Designing a minibinder for an Acidipila rosea outer membrane protein

We start with a helical minibinder of 91 residues, modelled against an outer membrane protein with a beta-barrel domain from Acidipila rosea. The design lies along the target's N-terminal helical stretch and reaches across to the barrel. Every structure and every change in binding here comes from computation, not measurement.

Target sequence: MFDNTFLKRLSYFLLLLPFALTTMNASAAQPTSSAPANRWLFDVGAGGAIPAGGTSSYVHPGFNITAGGGYRLSGSLSVWLDVGLAINGMTQIVLQREQQPLGHFFFPTFAVDPTYSFAPHGRWRSYVSGGAGMSVKEVAFSQPSSPYHYTFGDHALVQASKSSLQPMVDFGGGIGYHLHSQGRTSMFLESRYMRLFTPAGQFPGFEVSGTNLIPLTLGVRW

Starting design: SELFELLIDLFAGDDDPDEVAPRVISAAYKLAKKLGDPDGILRLAFFAYFFYFFSSDDDDIDEDDLREFFRDVFGDDFDFDAFKRLFRDDQ

Computed backbone of the complex, before any changes:
Amino acid sequence: MFDNTFLKRLSYFLLLLPFALTTMNASAAQPTSSAPANRWLFDVGAGGAIPAGGTSSYVHPGFNITAGGGYRLSGSLSVWLDVGLAINGMTQIVLQREQQPLGHFFFPTFAVDPTYSFAPHGRWRSYVSGGAGMSVKEVAFSQPSSPYHYTFGDHALVQASKSSLQPMVDFGGGIGYHLHSQGRTSMFLESRYMRLFTPAGQFPGFEVSGTNLIPLTLGVRW
Amino acid sequence: SELFELLIDLFAGDDDPDEVAPRVISAAYKLAKKLGDPDGILRLAFFAYFFYFFSSDDDDIDEDDLREFFRDVFGDDFDFDAFKRLFRDDQ
């Protein structure tokens, strides 16, 4: 059950975990070879999640966070495990049809994304990426705790929720900018198209048959 | 380790996540500093900046309040002015 405090804990954990893993790996690792270059990659980011196509009738634009770990296979090619969480409000069409005062869609995603980076131009480096994975789409309705409901951001109690596991594909690309010529850290701006495939009957009477989202993400990669 | 215990507290503990997250950043900083990892310190500074910005209820971030936050998390020996110049030099 996702509430505001749980979402905050999950978001902070997801964003901080790559920093902690990087630091603990450097501290605790035993040397296993004589001179390996570090091929492990990490990123974190945040931004918007924009519905596309038919999804825009049911879903407002929302917020997205991401974190990822990857492995560099060559100078151009890497494979990433990308974890995301998008949070989008319901449109009035959905709220009126379901006779609910409030509601949100949550789109946790987990994907394996091969990534191809083009030759660098100075500190800039562009890339394309795409892959497949799964999402746990959650639909949550909430009710106000008082007659004042939501006039001052009150903690609404979740009254009903339903989740389903959905296959997904994604593709996109972005640009990176290295912060130091000697360091690994870069800033990136990335856009992806994500398609979530809703199995028939998962949300009868309320269901969007598929979900199309366009995350636009700004973050740090290293 | 302290860092791992704080991460578990952040995810599964009862403490306020807005109070635990700065302690995670501080613990990671202490380890990065001990290891001599200036690139890691820079990444933590950027994260701390955006954490403060997005966790603040005020759209109008006072530089003095941000400087005090960095002092609380990274200590007195962190050169906040050097970090701030990176934003200007990237313009």

The binder's first two helices cover a largely hydrophobic target surface that includes Tyr12, Phe13, Leu16 and Ala20, while backbone groups around the turn between them hydrogen-bond to target Arg9. Its third helix meets target Phe19 and the barrel around Leu179 and Thr185. Each step is built on the best design so far, the current lead, and compared with it.

Step 1. My read on F54A is that it probably makes no real difference to predicted affinity. Binder position 54, in the third helix, has no lasting contact with the target as either phenylalanine or alanine, so removing the ring appears to cost the interface nothing. The starting design remains the lead.

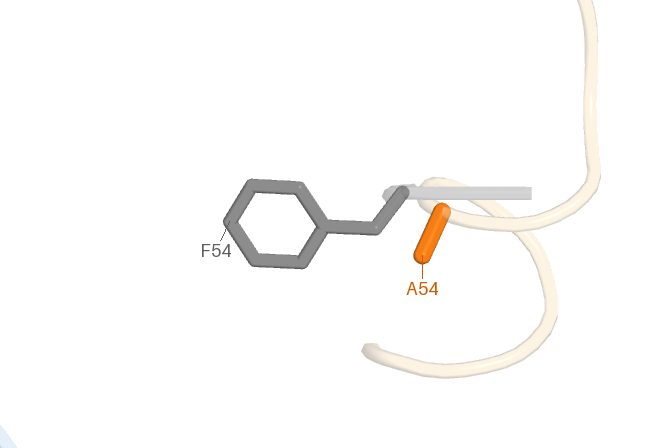
F54A has no target residue near enough to draw; these close-ups show the old side chain in gray, the new in orange and target residues in blue. Dashes in these pictures mark polar contacts in a single prediction; only those that persist from model to model count as bonds in the text.

Step 2. D15T+A21Y is predicted to bind far worse than the current lead, and is dropped. Binder Asp15 hydrogen-bonds through the backbone to target Arg9, and binder Ala21 sits against target Tyr12. The variant cannot be placed reliably. A tyrosine may crowd the space that alanine fits, or threonine may disturb the turn, but we cannot separate the two.

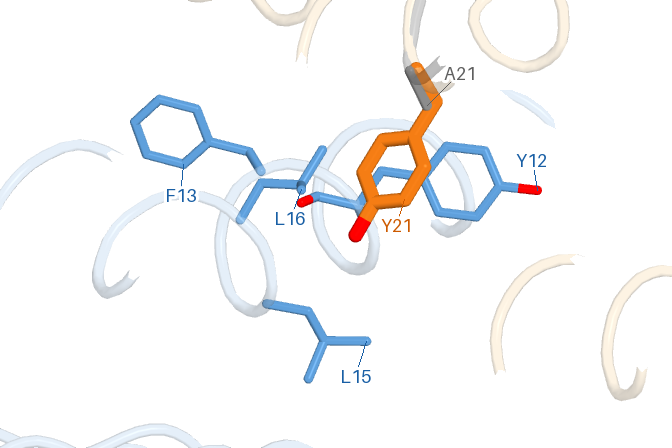
A21Y, with the variant laid onto the earlier design's pose, beside target Tyr12, Phe13, Leu15 and Leu16.

Step 3. The computed effect of R43Q on binding is severely detrimental. In the lead, binder Arg43 lies against target Phe19, Thr185 and Trp222, and hydrogen-bonds to that threonine. With glutamine, no dependable binding arrangement emerges. Arginine's reach and flat, charged tip probably help it bridge the target's helical stretch and barrel, so Arg43 stays.

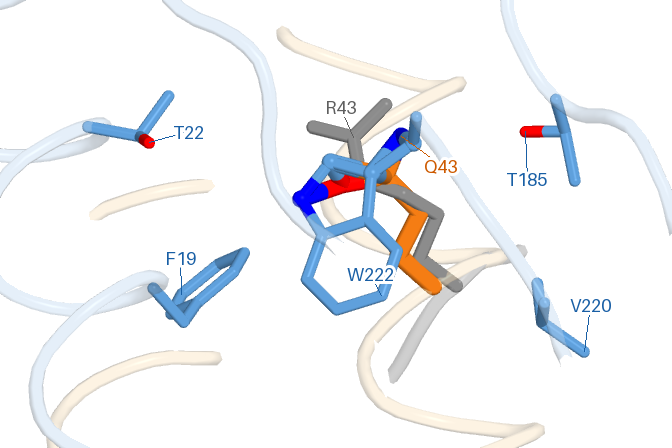
R43Q with target Phe19, Thr22, Thr185, Val220 and Trp222.

Step 4. The predicted effect of D14Y+L35M+L42Y is strongly negative. In the lead, binder Asp14 only grazes target Arg9, binder Leu35 rests on target Ala26 and Ser27, and binder Leu42 meets target Leu179 and His180. The variant's position is too uncertain to read new contacts from, so we cannot blame any one substitution. None is kept.

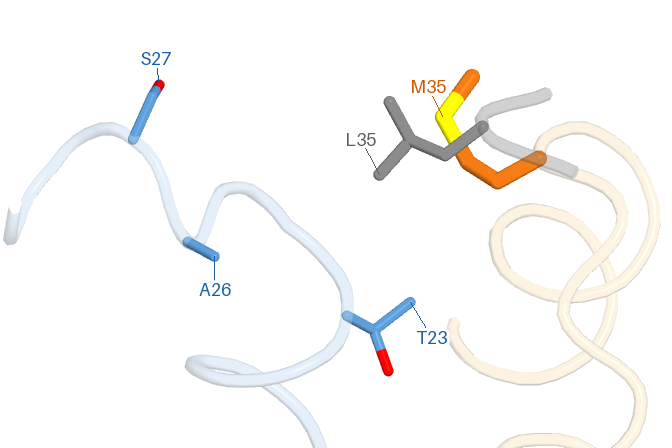
L35M with target Thr23, Ala26 and Ser27.

Step 5. Once L35N+F47Q+F51Y is made, the modelled interaction is about as strong as before. Binder Asn35 keeps target Ser27 but loses Ala26. Binder Gln47 keeps target Leu16 and Phe19 but loses Leu15, and binder Tyr51 touches target Tyr12 just as phenylalanine did. Hydrophobic contacts elsewhere come and go, perhaps balancing out. The lead is unchanged.

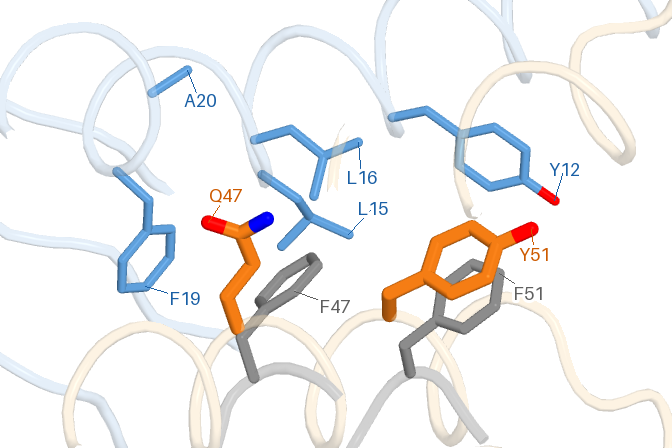
F47Q and F51Y with target Tyr12, Leu15, Leu16, Phe19 and Ala20.

Step 6. For A28I+L35N, the computed verdict on binding is favorable. Binder Ala28, in the second helix, hardly reaches target Thr23, whereas isoleucine fits against target Phe19, Ala20 and Thr23. Binder Asn35 loses leucine's contact with target Ser27, keeps Ala26 and hydrogen-bonds to the backbone of Thr23. Filling a hydrophobic gap and adding a polar anchor could both help, though neither is tested alone. This becomes the current lead.

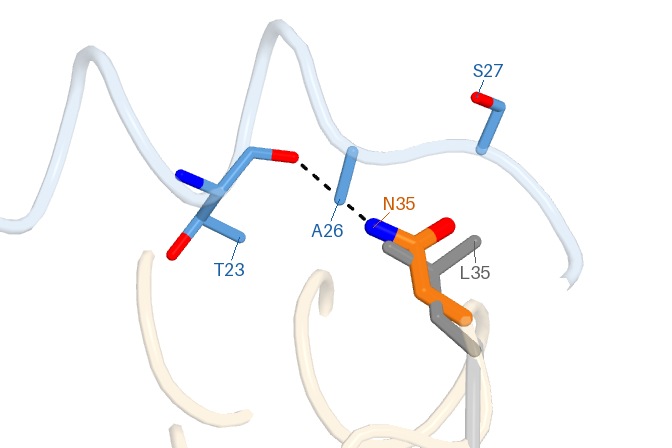
L35N with target Thr23, Ala26 and Ser27.

Step 7. My read on D39N is a large loss in predicted affinity. Binder Asp39, in the third helix, hydrogen-bonds to a barrel loop, at target Thr185 and the backbone of Arg184. Asparagine is nearly the same size, yet holds no stable contact. I infer that this loop suits a charged carboxylate, whose oxygens both accept hydrogen bonds. We keep Asp39.

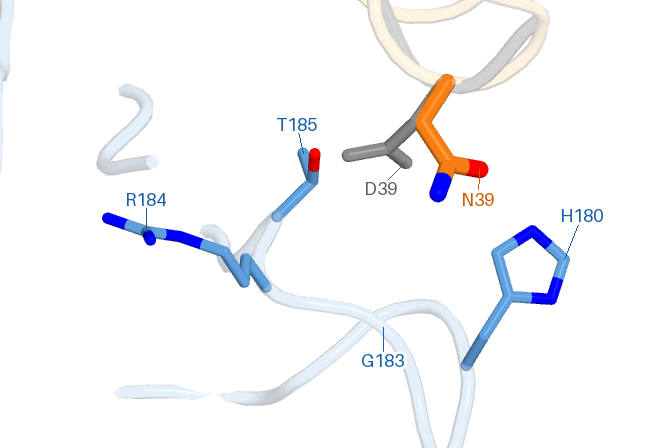
D39N with target His180, Gly183, Arg184 and Thr185.

Step 8. Set against the current lead, F47A+L66F+A82E is predicted to bind about equally well. Binder Ala47 retains target Phe19 but gives up Leu15 and Leu16, while binder positions 66 and 82 stay off the interface. Binder Ile25 now reaches target Leu16, and binder Arg43 regains a contact with target Phe19 lost in step 6, which may compensate. Nothing is carried forward.

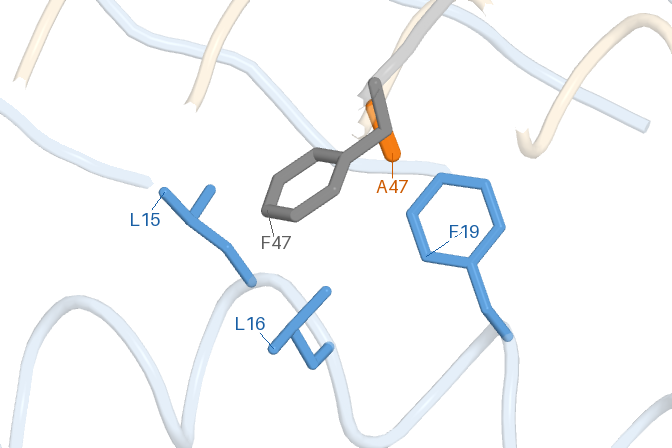
F47A with target Leu15, Leu16 and Phe19.

Step 9. The modelled effect of L3F+P17R is highly detrimental. Binder Leu3 sits against target Ala20 and Met24, and binder Pro17 nestles among target Thr5, Lys8, Arg9 and Tyr12. The variant finds no convincing placement. Arginine beside positively charged target residues is a plausible culprit, but the bulkier ring at binder position 3 could also be responsible. The lead stands.

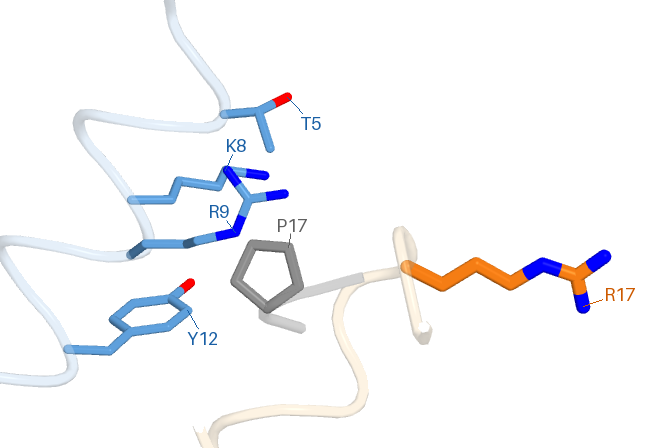
P17R, with the variant laid onto the earlier design's pose, beside target Thr5, Lys8, Arg9 and Tyr12.

Step 10. The effect of F47Y on computed binding is sharply negative. Binder Tyr47 touches the same target residues as phenylalanine, Leu15, Leu16 and Phe19, but binder Asp39 loses its hydrogen bond to target Thr185. Variants with glutamine or alanine here were tolerated, so polarity alone is an unlikely cause. A hydroxyl on a rigid ring may nudge the helix, though the contacts don't fully explain so large a drop. Phe47 stays.

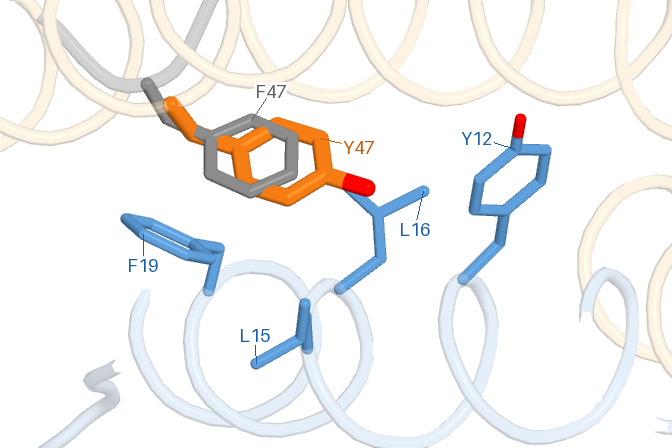
F47Y with target Tyr12, Leu15, Leu16 and Phe19.

Step 11. Once F46I is made, the predicted interaction is strengthened. Binder Phe46 only brushes target Leu179 in the current lead, whereas isoleucine settles against target Met187 on a barrel strand. Binder Asp39 also picks up target Gly183, and binder Arg43 regains target Phe19. The compact, branched side chain probably lets the third helix seat more snugly. We take this as the new lead.

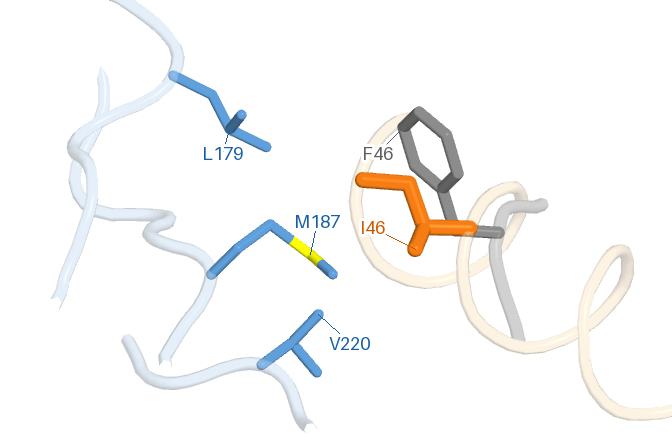
F46I with target Leu179, Met187 and Val220.

Step 12. For D18E+D39Q+F51I, the prediction is unfavorable. Binder Glu18 preserves the salt bridge to target Lys8 but loses the hydrogen bond to target Tyr12. Binder Gln39 hydrogen-bonds to target His180 and Thr185 but lets go of Gly183 and the Arg184 backbone. Binder Ile51 loses the ring's contact with target Tyr12. Any of these losses could matter, and we keep the lead.

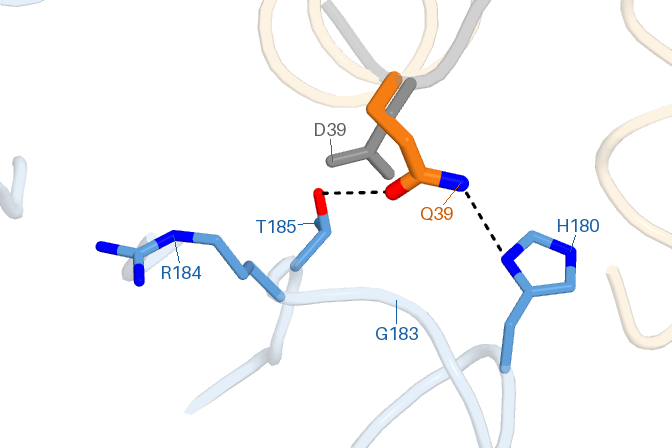
D39Q with target His180, Gly183, Arg184 and Thr185.

Step 13. My read on L7F+P17Y+N35R is a loss in predicted affinity. Binder Phe7 adds target Leu16 and Leu17 to leucine's contacts, and binder Tyr17 adds target Thr5 to proline's. However, binder Arg35 trades the hydrogen bond to the target's Thr23 backbone for one to Ser27, and binder Asp18 loses its salt bridge to target Lys8. The extra hydrophobic contact seems not to repay those losses, and the set is dropped.

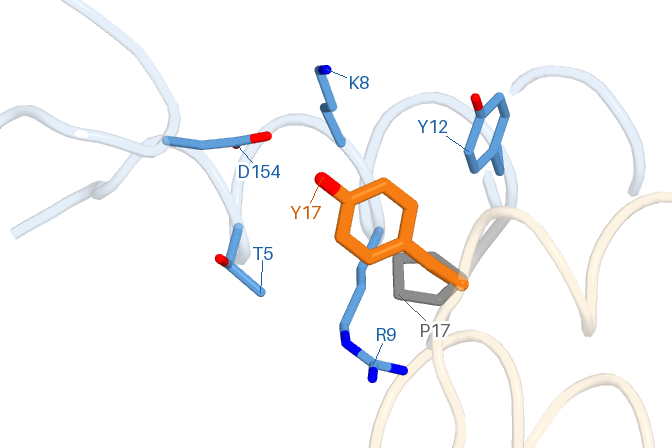
P17Y with target Thr5, Lys8, Arg9, Tyr12 and Asp154.

Step 14. Compared with the current lead, F11L+F51Y+Q91D is predicted to bind better. Binder Leu11, in the first helix, keeps target Phe13 and adds target Leu10. Binder Tyr51 keeps the contact with target Tyr12, and the binder's last residue stays off the interface. The flexible leucine may fit this hydrophobic patch better, but no variant isolates it. All three substitutions enter the lead.

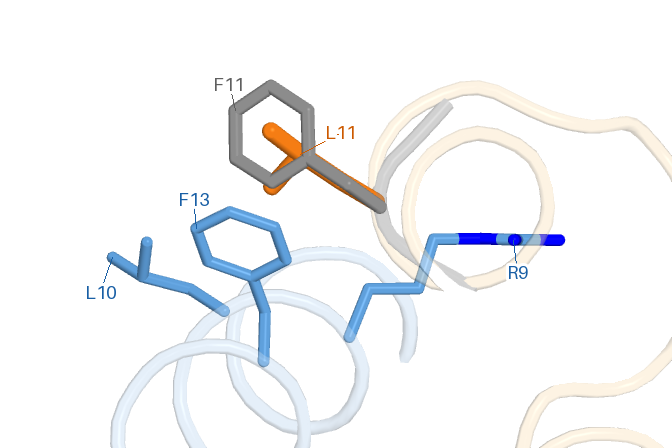
F11L with target Arg9, Leu10 and Phe13.

Step 15. The computed effect of L31I on binding is neutral. Binder Leu31 touches target Thr23, Met24 and Ser27, while isoleucine retains only Thr23. Those other contacts apparently contribute little, and the lead keeps its leucine.

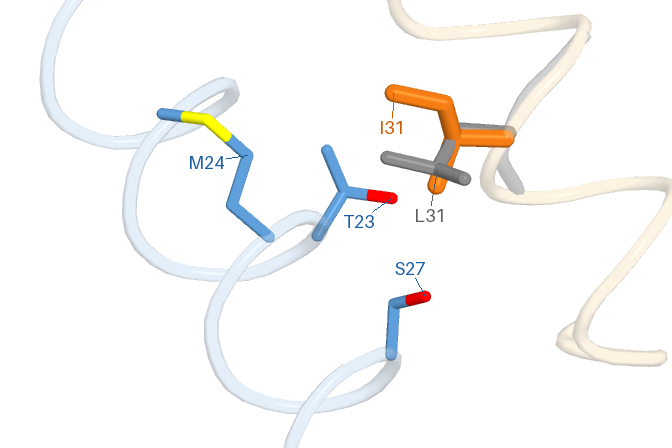
L31I with target Thr23, Met24 and Ser27.

The best design overall is the one from step 14, carrying F11L+A28I+L35N+F46I+F51Y+Q91D. It is predicted to bind far better than the start, with a confidently modelled interface.

Final design: SELFELLIDLLAGDDDPDEVAPRVISAIYKLAKKNGDPDGILRLAIFAYFYYFFSSDDDDIDEDDLREFFRDVFGDDFDFDAFKRLFRDDD

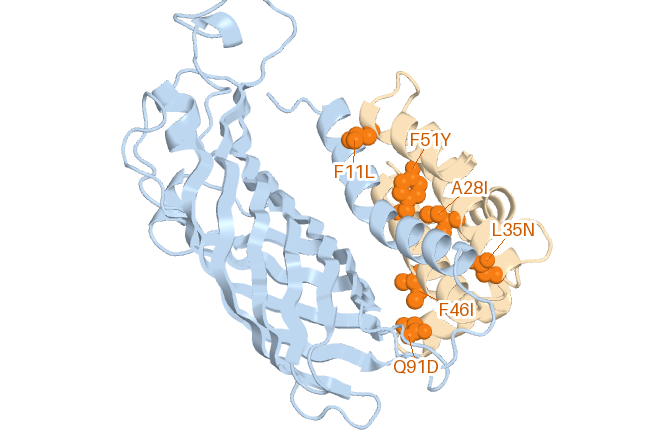
The final complex, with the target pale blue, the binder pale orange and side chains that differ from the start as orange spheres.

So what does this target want from a binder? The predictions favor arginine at binder position 43, bridging target Phe19 and Trp222, and aspartate at 39, hydrogen-bonding to the target's Arg184 and Thr185 loop. They also favor isoleucine at binder position 46, against target Met187 and Val220. Single substitutions support all three.

On evidence from combined substitutions, they favor binder Leu11 and Ile28 along the target's hydrophobic helical stretch, binder Asn35 at the target's Thr23 backbone, and binder Asp18 paired with target Lys8. Around target Tyr12, the best design has compact Pro17 and Ala21 and an aromatic ring at position 51.

The predictions argue against neutral amides at binder positions 39 and 43, tyrosine at 47 and, less certainly, bulky side chains at 17 and 21. They favor a close fit with the polar anchors intact over simply touching more of the target.